Changing a nanobody against a CatB-related O-acetyltransferase

The target is a CatB-related O-acetyltransferase from Bacteroides salyersiae: MRFEFLFRNRFCRGIIAIYHTYFSFKRSSLAYCHESVRIGTPFIVGNPKNVFLYENVSIGGGEISATNAKFIMKKNSVCSSGLMVRTGNHYQEVGKLFRLIDDAYKLEHGLVEKFDKDVVVEEDVWLGVNVTLLSGVTVGRGAIVAAGSVVTKDVPPYSVVGGVPARFIKFKWPLEDILKHERIIYTVDERISENKLVEIVGQYCK

The starting binder is a nanobody, numbered sequentially along its chain: QVQLVETGGGLVQPGGSLRLSCTASGFTFSKDFNTWYRQAPGKQRELVAVIAPGDGSTNYTDSVRGRFTISRDNTKNMVYLQMNSLKPEDTAVYYCNVVTGSSWGQGTQVTVSS

The predicted pose of the binder on its target:
């Protein structure tokens, strides 16, 4: 009732509108954001011209810092709230204070490509709530990243990983069902090759 | 291997126009996002324009919005950047690429000077 009174006041509605405008994320600031993308709040993006959100991506909110490298989230991938992405990494040097080693220092000494690397979420990935993706990782097609995980290494396609740091738990399906899924969903030129999937699954099924 | 070749750069006066072209071998542009980047001396490459696969929807960095137009000709497998109302700050080497691509061409120099 008191809140409804504030909504009826033109001055208070003006303040609410200014707050939303000032703190609202703008989709047009991204390098690409397909019209079908759904984004929850709060959502904070540093270096938004490095962020590409493909068709049918859903992000329940979080923070993306895409320093000197791209964050790419491919078709049909879904993240719950609290996504944290960092494409940037810090160079450390014996005898130099951390705060004195900035992006200008990295650029001047040819260190950007070594420390700032793309983060890629492939197609049809599910990221649980409060997942962190660090510099240079690829989350493979169809993978599931358990809630609260910190991903520091590539995640195999169709795998379930979790923890801090994230570790392989299992494949989502037996190999035959992975292959069946690929045949149903993807065209021949989009599929991960059968030989590659056999090799990947074999690495984890000792 | 994918090879990308940029053409159409040159010297132009402020307010002028140029049309850049991008060709590729071993690659079909319509299957991924196509991008134009530029790199001024002493700076990192920065995104200029992007065009999506399929519906061809586009986006631009703010400094070029309304002046530059990215387009794709799927029949010729070519990507273009039409640059109008050029300004001195548009001076750079321009590169085309694909969003997931890791290889860069030589680029094409655009110089805007009186």
């Amino acid at each position: 009732m008191r809140f409804e009174f504030l909504f009826r006041n033109r001055f208070c509605r003006g303040i609410i509108a200014i707050y939303h405008t000032y703190f609202s994320f703008k989709r047009s600031s991204l390098a690409y954001c397909h019209e079908s993308v759904r984004i929850g709040t709060p959502f904070i993006v540093g270096n938004p011209k490095n962020v590409f959100l493909y068709e049918n991506v859903s992000i329940g909110g979080g923070e993306i810092s895409a320093t000197n490298a791209k964050f790419i989230m491919k078709k049909n991938s879904v993240c719950s709230s609290g996504l944290m992405v960092r494409t940037g990494n810090h160079y450390q040097e014996v005898g130099k204070l951390f705060r004195l080693i900035d992006d200008a220092y990295k650029l001047e000494h040819g260190l950007v490509e070594k420390f700032d690397k793309d983060v890629v979420v492939e197609e049809d990935v599910w990221l649980g709530v409060n997942v962190t993706l660090l510099s240079g990782v690829t989350v493979g097609r169809g993978a599931i990243v358990a809630a609260g995980s910190v991903v520091t290494k590539d995640v195999p396609p169709y795998s379930v990983v979790g923890g801090v740091p994230a570790r392989f738990i299992k494949f989502k399906w037996p190999l035959e069902d992975i292959l069946k899924h690929e045949r149903i969903i993807y065209t021949v030129d989009e599929r991960i090759s059968e030989n590659k999937l056999v090799e990947i699954v074999g690495q984890y099924c000792k | 291997q994918v090879q990308l070749v940029e053409t159409g750069g040159g010297l132009v006066q402020p307010g002028g126009s140029l049309r850049l072209s991008c060709t590729a071998s071993g690659f079909t542009f319509s299957k991924d996002f196509n991008t134009w980047y530029r790199q001024a001396p002493g700076k990192q490459r920065e995104l200029v324009a992007v065009i999506a696969p399929g519906d061809g929807s586009t986006n631009y960095t703010d400094s070029v919005r309304g002046r530059f137009t990215i387009s794709r000709d799927n029949t010729k497998n070519m990507v273009y950047l039409q640059m109008n109302s050029l300004k001195p700050e548009d001076t750079a080497v321009y590169y085309c690429n694909v969003v997931t691509g890791s290889s860069w061409g030589q680029g094409t120099q655009v110089t805007v000077s009186s």

All structures and outcomes here are computed predictions, with no measurements behind them.

Would the binder be predicted to bind better or worse after G54E? Result: Neither; it should be similar. The binder's Gly54, in CDR2, has no lasting contact with the target. Glutamate there forms a salt bridge with target Lys75 but also lies near the negative Glu55, so attraction and repulsion may cancel. Hydrogen bonds also appear from binder Asp32 to target Tyr54 and from binder Gln44 to target Asn68. The starting design remains the incumbent, the best design so far.

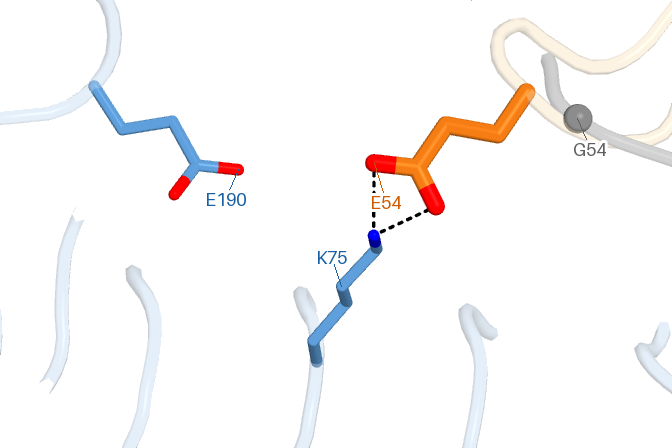
G54E with target Lys75 and Glu190, showing the old side chain in gray, the new one in orange and target residues in blue. Only one of the repeated predictions is pictured each time, with dashes for its possible hydrogen bonds; a bond that most other predictions lack is treated as absent in the text.

Is the F33H variant expected to be a better binder than the incumbent? Result: Yes, it is the better binder. In CDR1, the binder's Phe33 rests against target Tyr32 and Tyr54. Histidine keeps that packing, and its polar ring adds a hydrogen bond to Tyr54. Binder Asp32 also bonds to that tyrosine, but it did so in the previous variant without a net gain, so the histidine's own bond is the likelier explanation. F33H is carried forward.

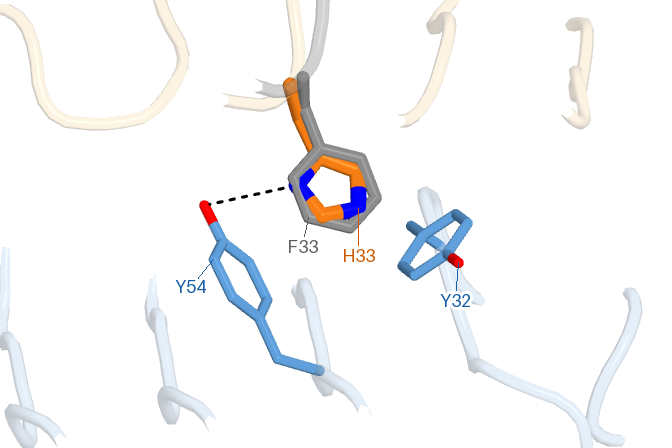
F33H with target Tyr32 and Tyr54.

How should we rate T100I as a change to predicted binding? Result: Very harmful, most likely. The binder's Thr100, in CDR3, only grazes target Tyr54, Ile72 and Lys74. With isoleucine, the binder can no longer be placed reliably on the target. Such light contacts explain little, though the lost hydroxyl may matter.

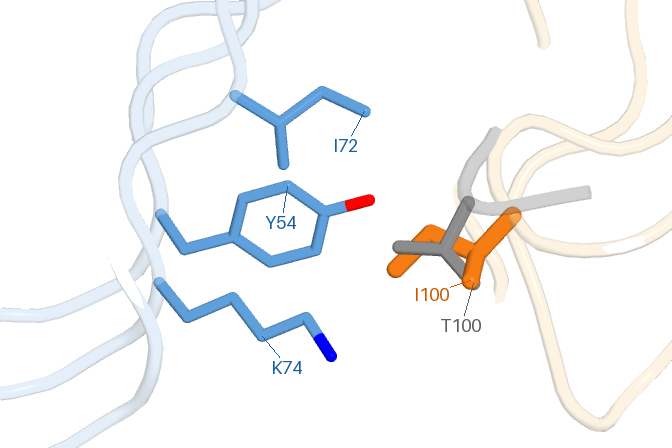
T100I with target Tyr54, Ile72 and Lys74.

How does A52T stack up against the incumbent on predicted binding? Result: Far behind it. The binder's Ala52, in CDR2, lies against target Tyr32, and threonine does too. However, binder Asn59 loses its hydrogen bond to the backbone of target Ala31, and a new bond from binder Asn97 to target Lys70 does not make up for the change. The branched side chain may take up enough extra room to disturb the neighboring fit.

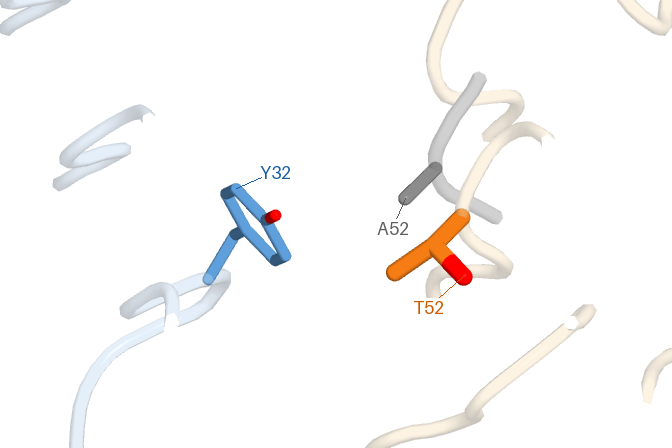
A52T with target Tyr32.

Relative to the incumbent, is A52N predicted to bind more tightly or more loosely? Result: Much more loosely. Asparagine puts a larger, polar group where alanine's methyl meets target Tyr32, and no dependable model of the complex emerges. Together with threonine, this suggests that space here is limited.

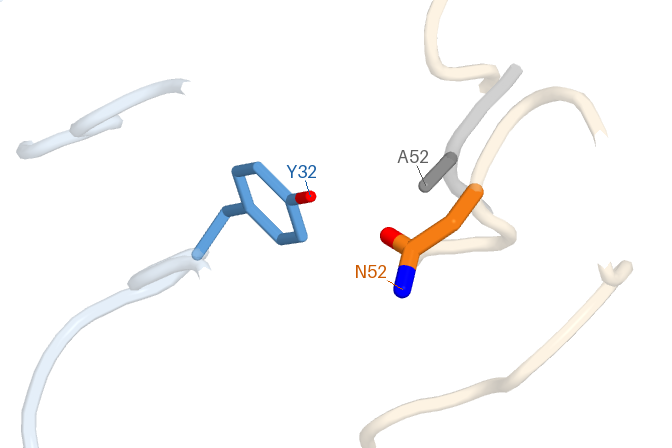
A52N with target Tyr32.

Should we expect better or worse binding after N59L? Result: Much worse, apparently. The binder's Asn59, in CDR2, hydrogen-bonds to the backbone of target Leu30 and Ala31, in a loop. Leucine is similar in size but cannot make such bonds, and the binder's placement becomes uncertain. Exposed backbone needs polar partners, which probably explains the loss.

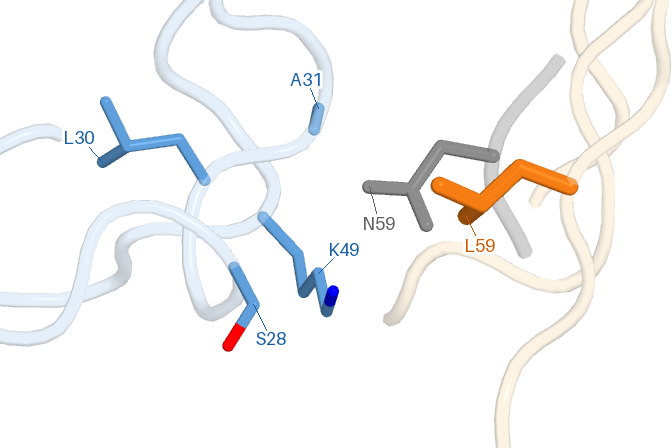
N59L with target Ser28, Leu30, Ala31 and Lys49.

Is V50L a better binder than the incumbent in the predictions? Result: No, it is a poorer one. The binder's Val50, in CDR2, sits against target Phe52, whereas the longer leucine meets Tyr32. Binder Ala52 loses its contact with that tyrosine, and binder Asn59 lets go of the target's backbone. New hydrogen bonds join binder Tyr37, Gln44 and Asn97 to the target's Lys49 backbone, Asn47 and Lys70, respectively. The extra length seems to shift the binder, trading valuable contacts for less useful ones.

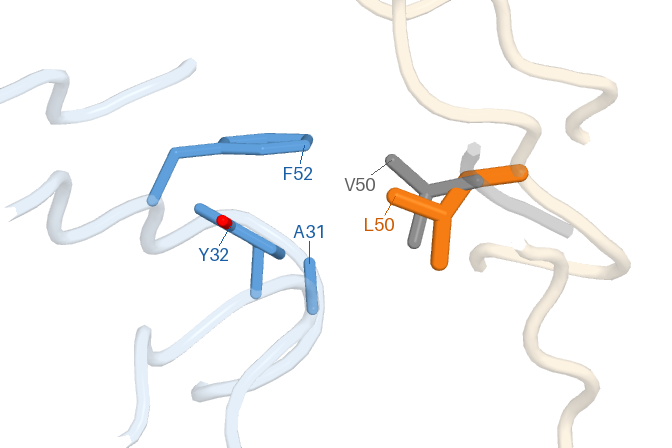
V50L with target Ala31, Tyr32 and Phe52.

What rating does V99W earn for its predicted effect on binding? Result: Severely harmful, in all likelihood. The binder's Val99, in CDR3, nestles against Phe52 and Ile72 on the target's strands, while its backbone hydrogen-bonds to target Lys70. With tryptophan, no trustworthy arrangement is found. The patch is hydrophobic, but a double ring is probably too bulky for it.

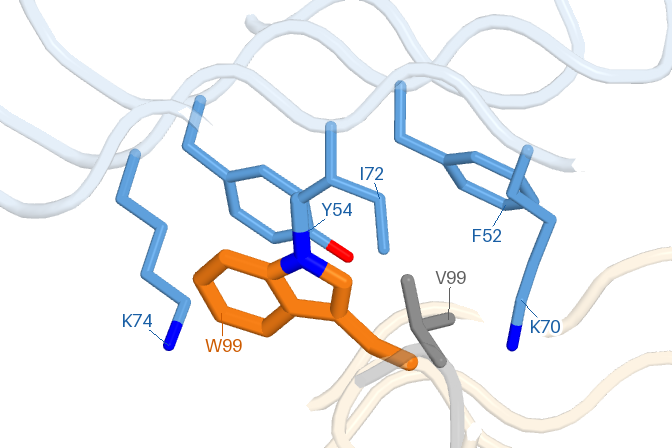
V99W with target Phe52, Tyr54, Lys70, Ile72 and Lys74.

Where does N59F stand against the incumbent on computed binding? Result: A long way behind. Phenylalanine removes the amide that bonds to the backbone of target Leu30 and Ala31, and the model loses confidence in the complex. Like leucine, an aromatic ring seems unable to substitute for a polar partner.

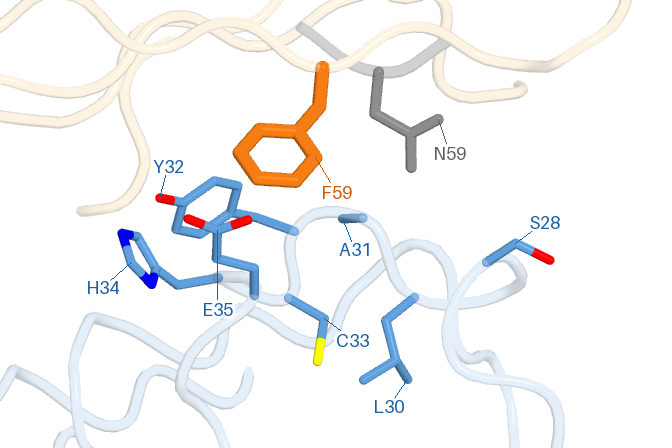
N59F with target residues including Leu30, Ala31 and Tyr32.

Is V99Q modelled as a tighter or a looser binder than the incumbent? Result: Far looser. Glutamine brings a longer, polar side chain to valine's place against target Phe52 and Ile72, leaving the binding geometry unresolved. Taken with tryptophan, it suggests that this spot needs something both compact and nonpolar.

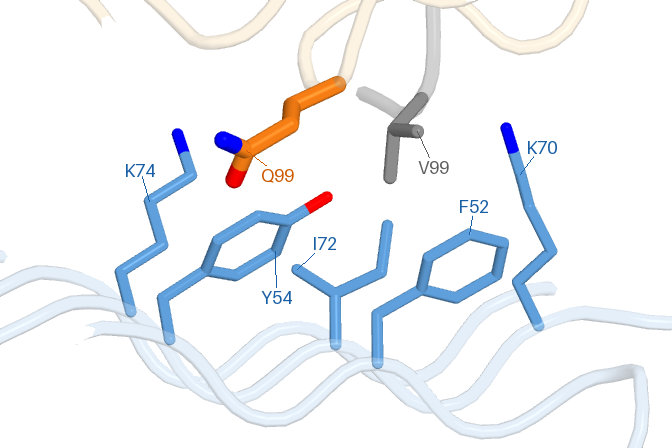
V99Q with target Phe52, Tyr54, Lys70, Ile72 and Lys74.

Would predicted binding get better or worse with D32G? Result: Much worse, it seems. The binder's Asp32, in CDR1, hydrogen-bonds to target Tyr54. With glycine, there is no convincing placement on the target. Besides removing the side chain, glycine frees the backbone, which could unsettle the loop that presents binder His33.

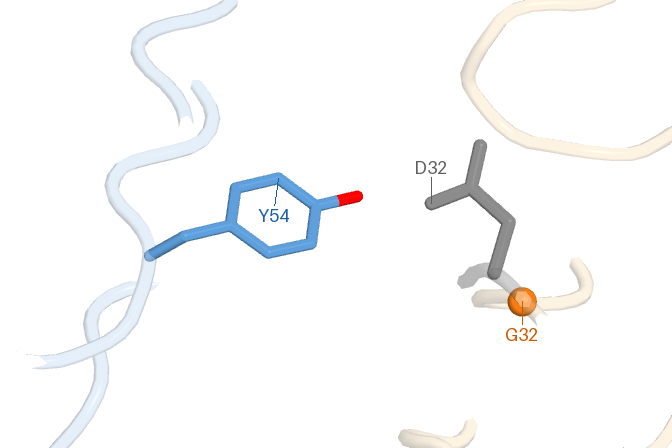
D32G with target Tyr54.

Does H33Y make a better predicted binder than the incumbent? Result: No, a poorer one. Like histidine, tyrosine lies against target Tyr32 and Tyr54, but it hydrogen-bonds to target Glu55 instead of Tyr54. All the rings tried here make the same packing contacts, so histidine's advantage may lie in its smaller size and the position of its polar atoms.

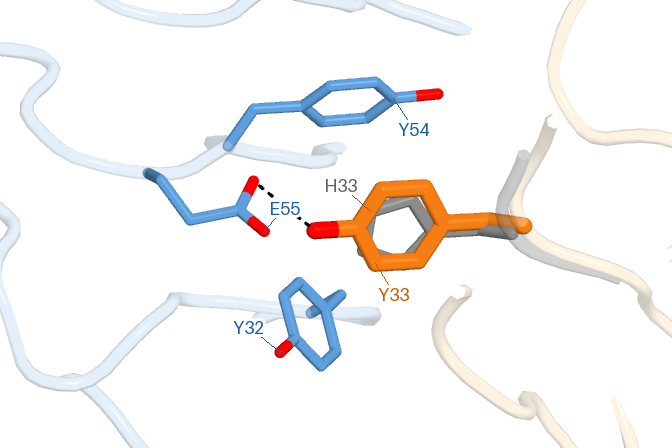
H33Y with target Tyr32, Tyr54 and Glu55.

How does T100V rate as a change to modelled binding? Result: Most likely very harmful. Valine has almost the shape of threonine, with a methyl in place of the hydroxyl, yet the predicted complex becomes unreliable. Bulk therefore seems an unlikely cause. Since isoleucine fares similarly, the hydroxyl may support CDR3 or suit a partly exposed position, although threonine's faint contacts with target Tyr54, Ile72 and Lys74 cannot establish this.

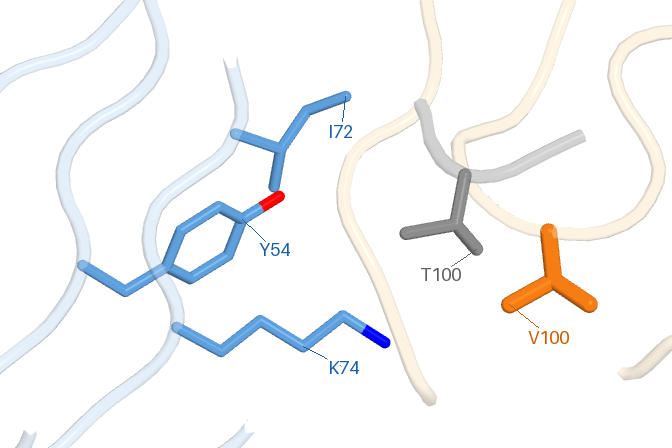
T100V with target Tyr54, Ile72 and Lys74.

How does A52M compare with the incumbent on expected binding? Result: It falls far behind. Methionine replaces alanine's methyl beside target Tyr32 with a long, nonpolar chain, and the binder finds no well-defined seat. Polar and nonpolar replacements have now both done badly, which points to size as the problem.

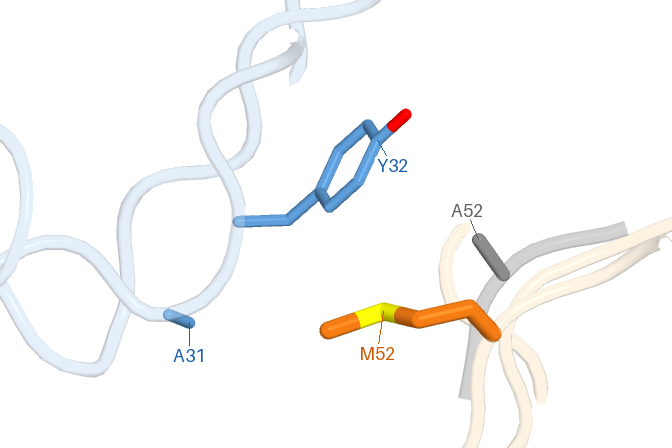
A52M with target Ala31 and Tyr32.

Compared with the incumbent, should S102D bind more tightly or more loosely? Result: Much more loosely, according to the prediction. Neither serine nor aspartate at this CDR3 position keeps in touch with the target, and the only new contact is a hydrogen bond from binder Asn97 to target Lys70. The contacts do not explain the drop.

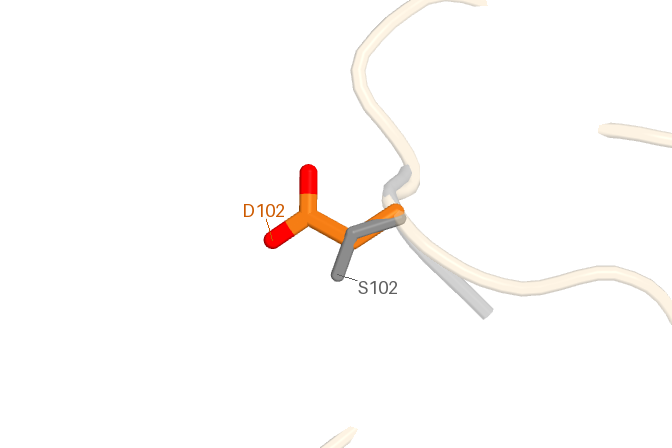
S102D, with no target residue close enough to be drawn.

Is binding expected to be better or worse after D32E? Result: Better. The longer glutamate gives up aspartate's hydrogen bond to target Tyr54 and makes no persistent contact of its own. Elsewhere, binder Val50 gains packing against target Tyr32, and binder Asp55 hydrogen-bonds to target His34, though it also nears the like-charged Glu35. Binder Thr35 and Leu47 lose contact with target Phe52 and Lys49, respectively. The benefit appears indirect, perhaps a reseating that favors CDR2. It also suggests that glycine's trouble here was flexibility more than the missing bond. D32E joins F33H in the incumbent.

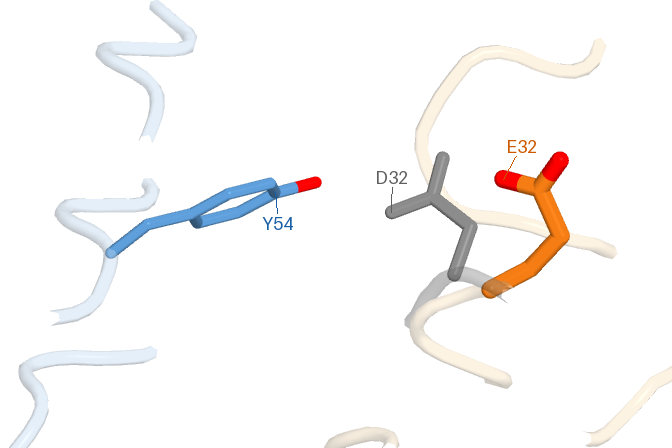
D32E with target Tyr54.

Would N59M be a better binder than this incumbent, as modelled? Result: No, a much poorer one. The binder's Asn59 now touches target Ala31 as well as bonding to the backbone of Leu30 and Ala31. Methionine could offer packing but hardly those bonds, and the model cannot settle on a complex. Branched, aromatic and flexible nonpolar side chains all do badly here, which implicates the loss of the amide.

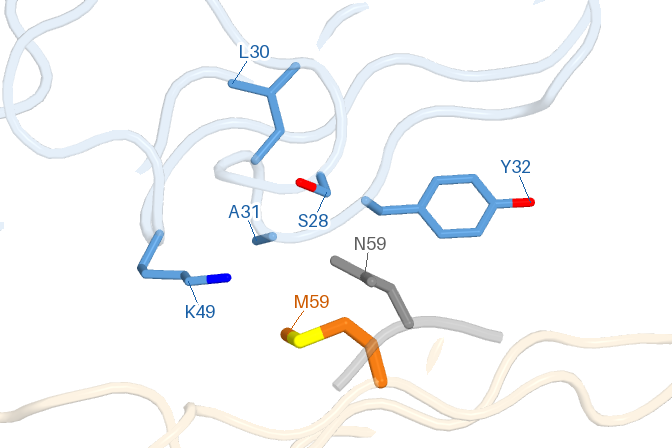
N59M with target Ser28, Leu30, Ala31, Tyr32 and Lys49.

How should we rate G54E for predicted binding when it is added to F33H/D32E? Result: Beneficial, most likely. Where glycine makes no regular contact, glutamate again forms a salt bridge with target Lys75, this time near both target Glu55 and Glu190. The same change was neutral in the starting design. The CDR1 changes may position it so that attraction outweighs repulsion, though the contacts do not show why, or which of those changes matters. G54E is kept.

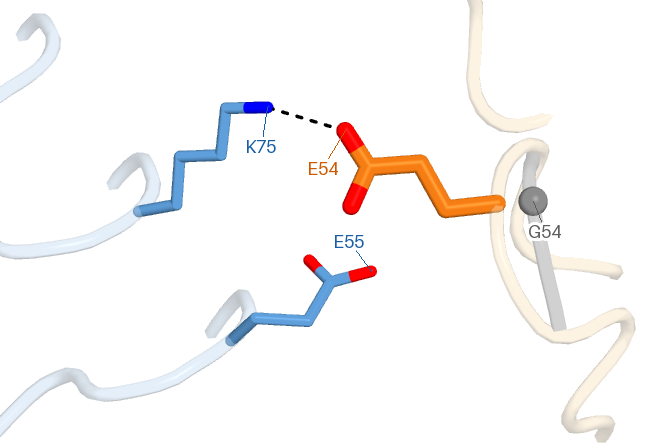
G54E in the F33H/D32E binder, with target Glu55 and Lys75.

The best design overall is D32E/F33H/G54E, which has a confidently modelled interface and is predicted to bind far better than the start: QVQLVETGGGLVQPGGSLRLSCTASGFTFSKEHNTWYRQAPGKQRELVAVIAPEDGSTNYTDSVRGRFTISRDNTKNMVYLQMNSLKPEDTAVYYCNVVTGSSWGQGTQVTVSS

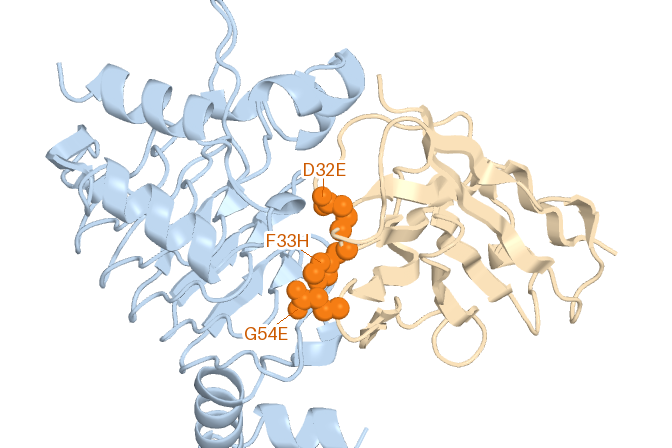
The whole final complex, with the target in pale blue, the binder in pale orange and the side chains that differ from the start as orange spheres.

What, then, does this target want from a binder? The predictions favor a close fit to its Tyr32, Phe52, Tyr54 and Ile72, using modest side chains. On the binder, that means alanine at 52, valine at 50 and 99, and histidine in preference to phenylalanine or tyrosine at 33. The histidine still meets both tyrosines in the final model, although its hydrogen bond to target Tyr54 is no longer seen. The target's loop backbone at Leu30 and Ala31 appears to need the amide of binder Asn59.

Around this core, the predictions favor glutamate at binder position 32 and, with the CDR1 changes in place, glutamate at 54 to pair with target Lys75. Binder Lys31 also pairs with target Glu190, and binder Asp55 and Ser57 hydrogen-bond to target His34 and Tyr32, respectively, though those binder positions were never varied.

The changes to avoid, by these predictions, are added bulk at binder positions 50, 52 and 99, nonpolar replacements at 59 and 100, glycine at 32 and aspartate at 102. Thr100 and Ser102 are worth keeping even though they make little or no contact with the target.